The target is dCTP pyrophosphatase from Planctomycetota.

Target sequence: MLRELFEKQAELNKRVGFDADKVRENMDLKESGEWLNNYLAAMSSEIEELRDCTYWKHWCKEAREGRRFEIHDLQNARVEVTDMLFFWISLCHCLGLTADDVYNLYQQKLGVNHSRQDNNYSMSEKTEDDNKTVNL

Starting nanobody, numbered sequentially along the chain: EVQLVESGGGLVQAGGSLRLSCAASGSTVSKKFAGWYRQAPGKQRVVVASIGLGDFTKYSNSVKGRFTISRDNAKNTVYLQMNSLKPEDTAVYYCWLLDGATNFYWGQGTQVTVSS

Computed backbone of the complex, before any changes:
Amino acid sequence: MLRELFEKQAELNKRVGFDADKVRENMDLKESGEWLNNYLAAMSSEIEELRDCTYWKHWCKEAREGRRFEIHDLQNARVEVTDMLFFWISLCHCLGLTADDVYNLYQQKLGVNHSRQDNNYSMSEKTEDDNKTVNL
Amino acid sequence: EVQLVESGGGLVQAGGSLRLSCAASGSTVSKKFAGWYRQAPGKQRVVVASIGLGDFTKYSNSVKGRFTISRDNAKNTVYLQMNSLKPEDTAVYYCWLLDGATNFYWGQGTQVTVSS
């Protein structure tokens, strides 16, 4: 299922001039970074659209009336969070990641977190070093 | 409902310049992916230039340094400034817009002909 979504997103992104297959074959770190930042801007816009489906502004009338953080447009909120998946997949493509790579990374990091819990680790000990132990 | 209307095409001698315009209605060009394709006779449509949400621009290698994409949010218009035109730039040029994550639109195109 996730593989199909990655494939469909790659075809859509070719229409805007981004070719994920070329990134995976021969990544240019500068060019991939430029695309990554462009898709990050798109993702940030979707995050703000989702936030605006709630009464998050403490100064608005509805927040002052005790409705702060209430979702006032549930249908649009569901669409906006789903739209974030399109841009999230695009970020993965910029980094040369496939659906299988992401699945394997998730499973490896979950196993590391379980091992830290089994060894009585604290969240204050979580570092960037955990990311260096995963194999991609 | 979303409409894109290209203009500014025509006949120009090699080495000349043209500025294409793409006026949008029913959607805004601000903070969206937009760009230009071209289709030469008997060939497939190819990406020429794109502009992203942070006004990040990309160009095909064949036009890099000669073409400049831009937009004017107040006029709701995307532009393609084409300098140092060559006969191989002869094509129908299409404006496109990605509205939201998946809604892809394009116009009817404008002919550019570059004579030697």
């Amino acid at each position: 299922m996730l593989r199909e979504l990655f494939e469909k997103q790659a075809e859509l992104n070719k229409r805007v001039g981004f070719d994920a297959d070329k990134v995976r074959e021969n990544m240019d770190l500068k060019e991939s970074g430029e695309w990554l930042n462009n898709y990050l801007a798109a993702m940030s816009s979707e995050i703000e659209e989702l936030r605006d489906c709630t009464y998050w502004k403490h100064w608005c009338k509805e927040a002052r009336e005790g409705r702060r953080f209430e979702i006032h447009d549930l249908q649009n909120a569901r669409v906006e969070v789903t739209d974030m998946l399109f841009f999230w997949i695009s970020l993965c493509h910029c980094l040369g990641l496939t659906a299988d790579d992401v699945y394997n990374l998730y499973q490896q990091k979950l196993g590391v977190n379980h091992s830290r819990q089994d060894n009585n680790y604290s969240m204050s000990e979580k570092t960037e070093d955990d990311n260096k132990t995963v194999n991609l | 409902e979303v409409q894109l209307v290209e203009s500014g095409g025509g006949l120009v001698q090699a080495g000349g310049s043209l500025r294409l315009s793409c006026a949008a209605s029913g959607s805004t060009v601000s903070k969206k992916f937009a760009g230009w394709y071209r289709q030469a006779p008997g060939k497939q449509r190819v990406v020429v230039a794109s502009i992203g949400l942070g006004d990040f621009t990309k160009y095909s290698n064949s036009v890099k340094g000669r073409f400049t994409i831009s937009r004017d949010n107040a006029k709701n218009t995307v532009y393609l400034q084409m300098n140092s035109l060559k006969p191989e730039d002869t094509a129908v040029y299409y404006c496109w817009l990605l509205d939201g994550a998946t809604n892809f639109y394009w116009g009817q195109g404008t002919q550019v002909t570059v004579s030697s």

All structures and binding changes here are computational predictions, not experimental observations.

The first design makes the edit G52L in CDR2, and my read is a probable gain in predicted affinity. The glycine only grazes target N38, whereas leucine lies against both N38 and W35, likely filling empty space with a nonpolar side chain. That seems to outweigh the loss of binder Y37's hold on target R15 and binder F56's contact with N38. This design becomes the incumbent.

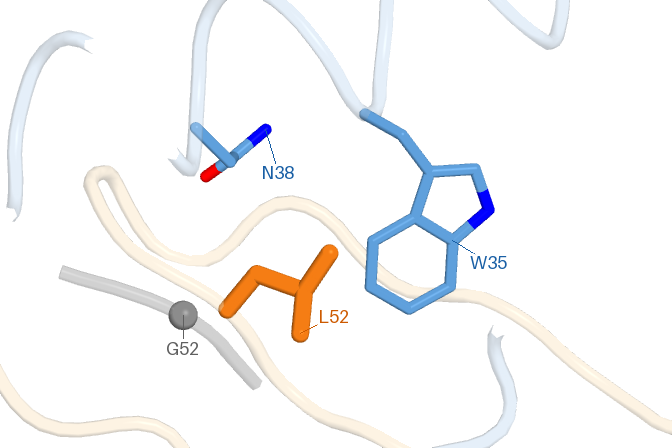
G52L beside target W35 and N38, with the old side chain gray, the new one orange and target residues blue. These views use one predicted model apiece and draw its polar contacts as dashes; the discussion ignores those that don't recur across predictions.

With F56W in CDR2 and L98I and T102K in CDR3, the binder is predicted to bind far worse. In the incumbent, F56 rests on target E34, L98 brushes V16 and T102 meets F86. The edited binder cannot be placed reliably, so I can't apportion blame, and the edits are dropped.

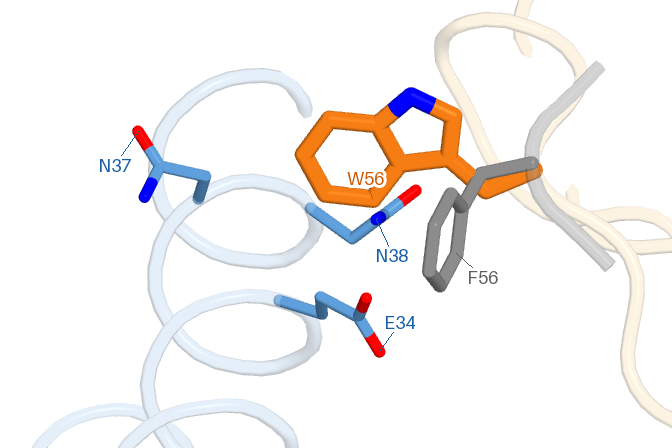
F56W with target E34, N37 and N38.

In this run, combining L53F and F56P in CDR2 with A101L in CDR3 appears to compromise modelled binding severely. No dependable complex emerges. Proline restricts the backbone, and leucine may crowd the spot where alanine nestles against target D83, F86 and F87, but neither idea is tested alone. The incumbent stays.

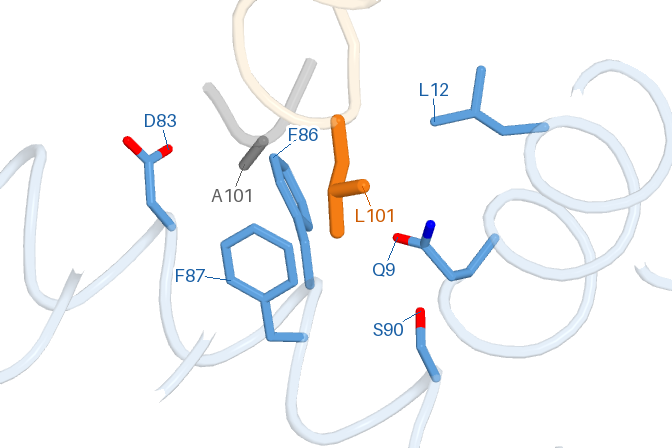
A101L with target L12, D83, F86 and F87.

L53F and K58R in CDR2, compared with the incumbent, produce looser predicted binding and are set aside. F53 keeps leucine's backbone hydrogen bond to target N38 and its contacts with A41 and A42. R58 still reaches target W35 and pairs with E31, but loses lysine's salt bridge to E34, which may be the cost.

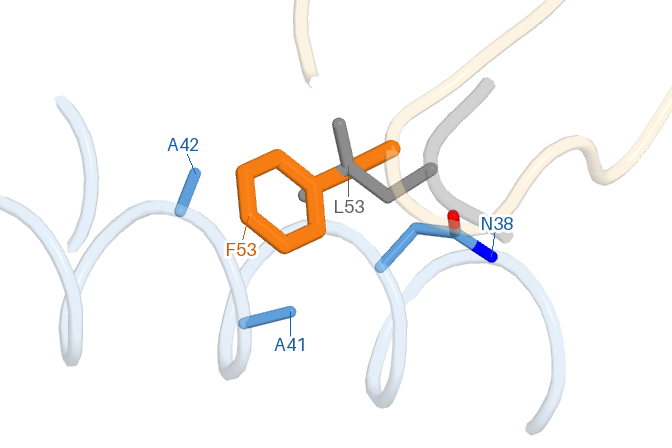
L53F with target N38, A41 and A42.

My read on F56R with A101R is a large loss in predicted affinity. Arginine might seem a match for target E34 near binder position 56 and D83 near 101, yet no trustworthy binding mode is found. Perhaps these sites need nonpolar contact more than a countercharge. Neither edit is kept.

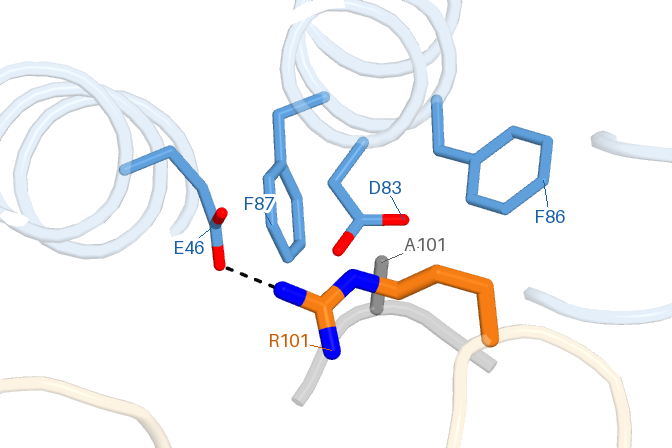
A101R with target E46, D83, F86 and F87.

With L53P and K58F in place, the model suggests weaker binding, so the incumbent holds. Proline still touches target A41 and A42 but, lacking an amide hydrogen, gives up the backbone bond to N38, which binder G54 takes over. F58 trades the salt bridges to target E31 and E34 for contact with G17, while keeping W35. Either edit could be responsible.

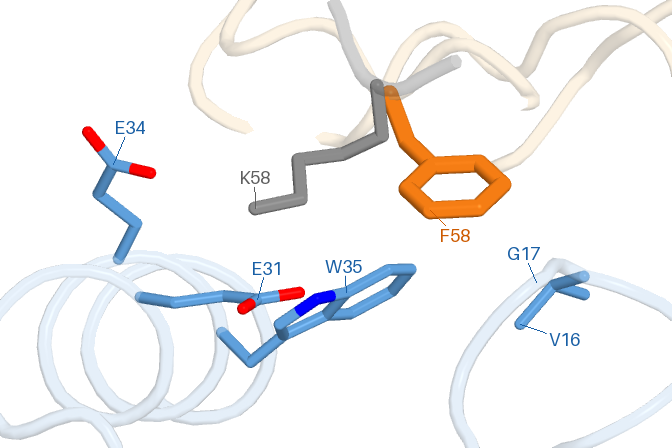
K58F with target V16, G17, E31, E34 and W35.

F33W in CDR1, together with K58F, appears neutral in the predictions and is not adopted. The larger ring at 33 keeps target V16, N38 and Y39 and adds W35, while F58 again lies on G17 and W35. The lysine's salt bridges may therefore be dispensable, though the two edits could be offsetting each other.

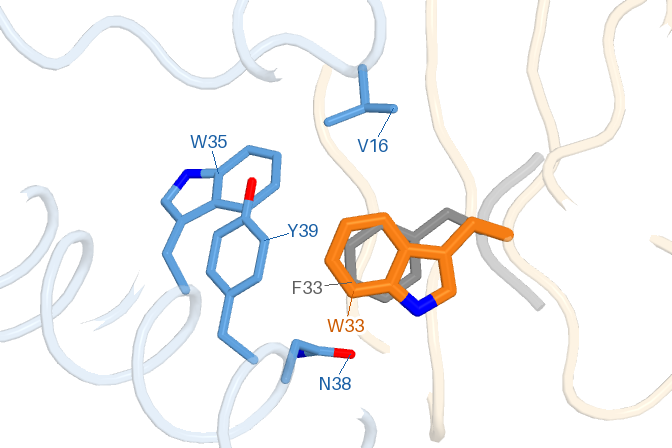
F33W with target V16, W35, N38 and Y39.

W96L and A101R in CDR3 give much looser predicted binding than the incumbent and are discarded. One shrinks the side chain covering target V16, and the other puts a long cation against D83, F86 and F87. The complex is too uncertain to interpret, but every design so far that enlarges A101 has lost its footing, always alongside other edits.

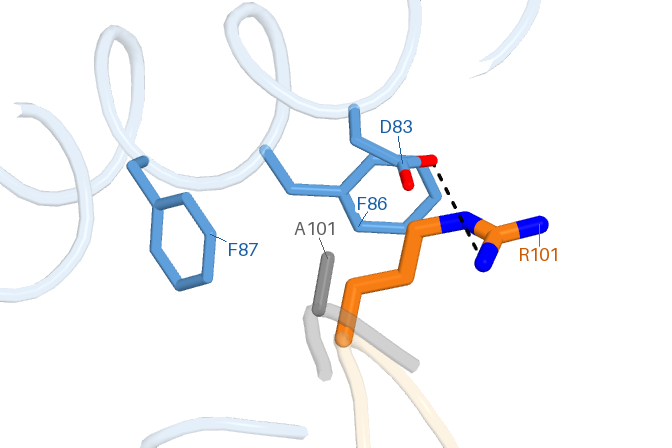
A101R with target D83, F86 and F87.

For L53F alone, my read is probably no real difference in predicted affinity, and leucine stays. The ring covers target A41 and A42 and extends to S45, but the backbone bond to N38 is absent here. This points to K58R, or its pairing with F53, as the likelier cause of that earlier loss.

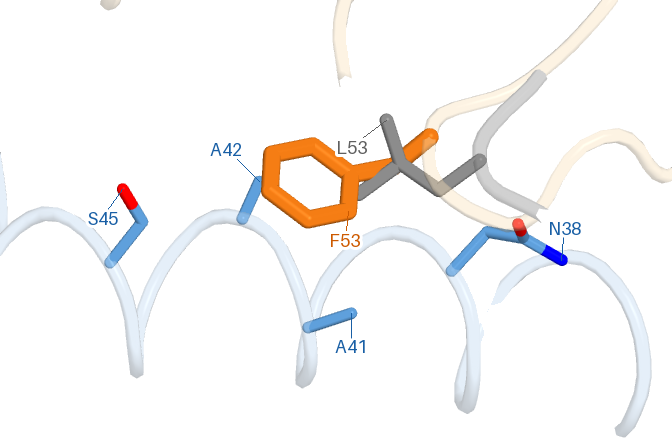
L53F with target N38, A41, A42 and S45.

Carrying L52H, L53I and F56N in CDR2, the binder is expected to bind far worse. H52 and N56 both hydrogen-bond to target N38, but I53 loses its backbone bond there. Binder S50 also lets go of target V16's backbone, and binder K58 of E31. I suspect the new polar contacts repay neither these losses nor the cost of shedding water. The incumbent is unchanged.

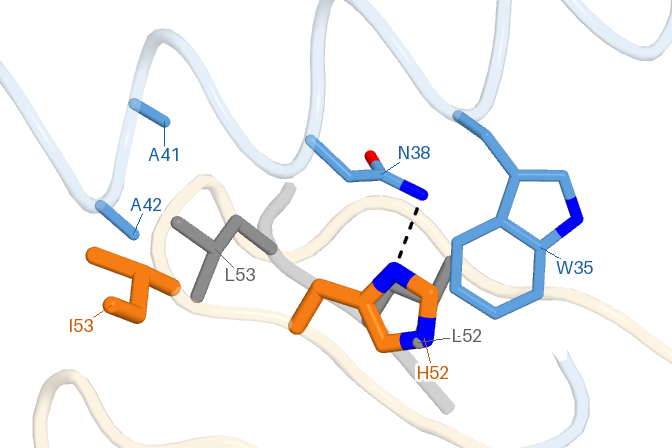
L53I and L52H with target W35, N38, A41 and A42.

The single CDR3 edit F104D appears to damage computed binding badly and is rejected. Phenylalanine lies against target R15, and although aspartate could in principle pair with that arginine, the binder no longer docks convincingly. The ring's broad nonpolar face is probably what this site needs.

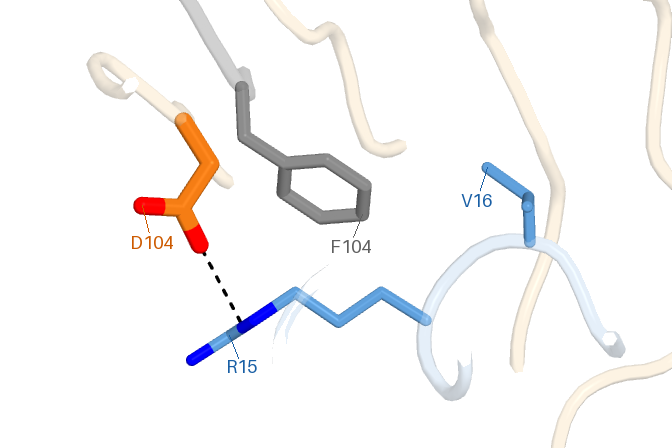
F104D with target R15 and V16.

G54F and K58W in CDR2 produce tighter predicted binding than the incumbent, and both are carried forward. Where glycine had no steady contact, F54 meets target N37 and A41 and makes a backbone hydrogen bond to N38. W58 gives up the salt bridges, lies across target G17 and W35, and hydrogen-bonds to G17's backbone. Added aromatic surface plausibly helps, though I can't divide the credit.

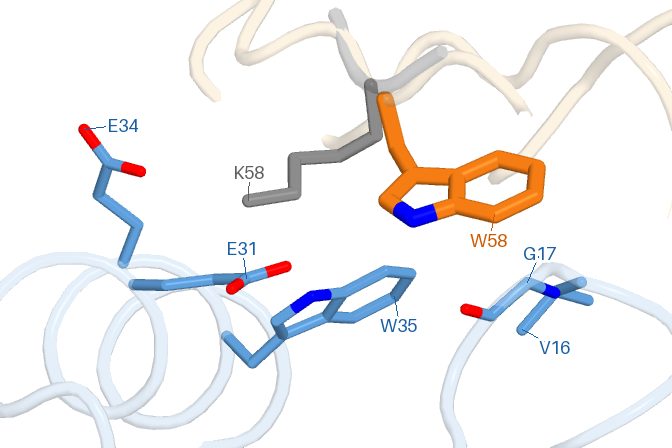
K58W with target V16, G17, E31, E34 and W35.

My read on L53F, combined with D99V and T102D in CDR3, is a probable gain in predicted affinity, making this the new incumbent. The contacts don't explain it. F53 repeats leucine's interactions with target N38, A41 and A42, and position 99 has no steady partner before or after. D102 keeps target F86 but sits near the like charge of D83, which should be unfavorable.

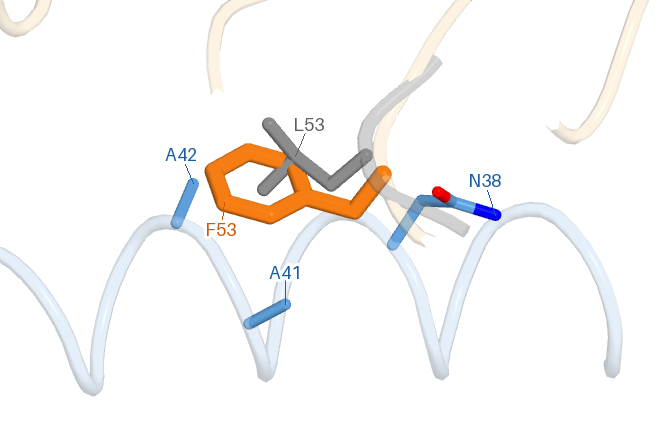
L53F with target N38, A41 and A42.

With F56M and W58Y in CDR2, the binder is predicted to bind much more weakly, and neither edit is retained. Contacts change little: M56 keeps target E34 and N38 and adds W35, Y58 keeps G17 and W35, and framework V47 slips off target R15. Less ring surface might matter, but the size of the drop is unexplained.

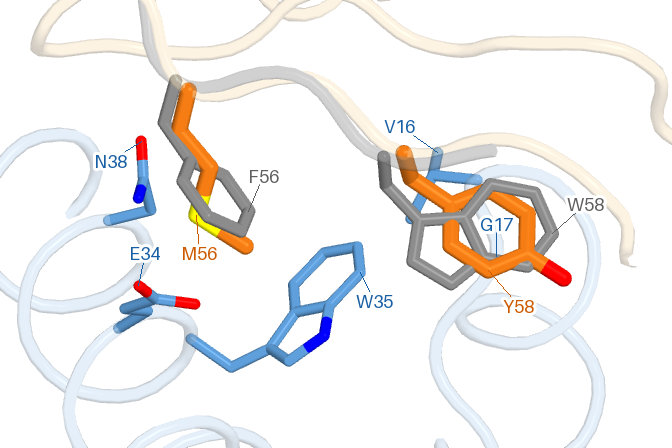
W58Y and F56M with target V16, G17, E34, W35 and N38.

In the model, F33H in CDR1 appears to compromise binding sharply, so phenylalanine stays. F33 spans target V16, N38 and Y39, whereas histidine keeps Y39, hydrogen-bonds to N38 and loses V16. Since tryptophan was tolerated alongside K58F, I infer that this site prefers a larger, less polar ring.

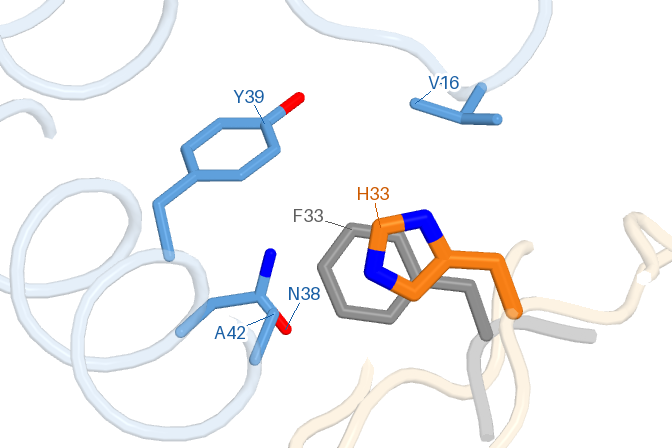
F33H with target V16, N38, Y39 and A42.

The best design overall carries G52L, L53F, G54F, K58W, D99V and T102D. It is predicted to bind far better than the start, with a confidently modelled interface.

Final sequence: EVQLVESGGGLVQAGGSLRLSCAASGSTVSKKFAGWYRQAPGKQRVVVASILFFDFTWYSNSVKGRFTISRDNAKNTVYLQMNSLKPEDTAVYYCWLLVGADNFYWGQGTQVTVSS

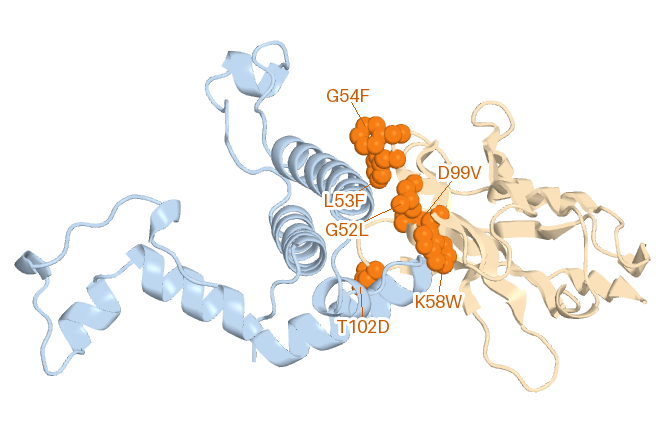
The final complex, with the target pale blue, the binder pale orange and side chains that differ from the start as orange spheres.

The predictions favor nonpolar, largely aromatic coverage of the target's helical stretch from E34 to A42. That means leucine at binder 52 against W35 and N38, leucine or phenylalanine at 53 over A41 and A42, and a large ring at 33 across V16, N38 and Y39. F54 and W58 are favored as a pair, and F56 is worth keeping, though it was never replaced alone.

Around target L12, R15 and V16, the preferred design uses binder F104, W96 and V47, with Y37 and S50 hydrogen-bonding to the backbone of R15 and V16. Small A101 sits against target D83, F86 and F87.

The predictions most clearly disfavor aspartate at 104 and histidine at 33, and less directly disfavor bulk at 101 or more polar residues at 52 and 56. On this surface, a possible charge pair or an extra hydrogen bond looks like a poor trade for a well-seated hydrophobic side chain.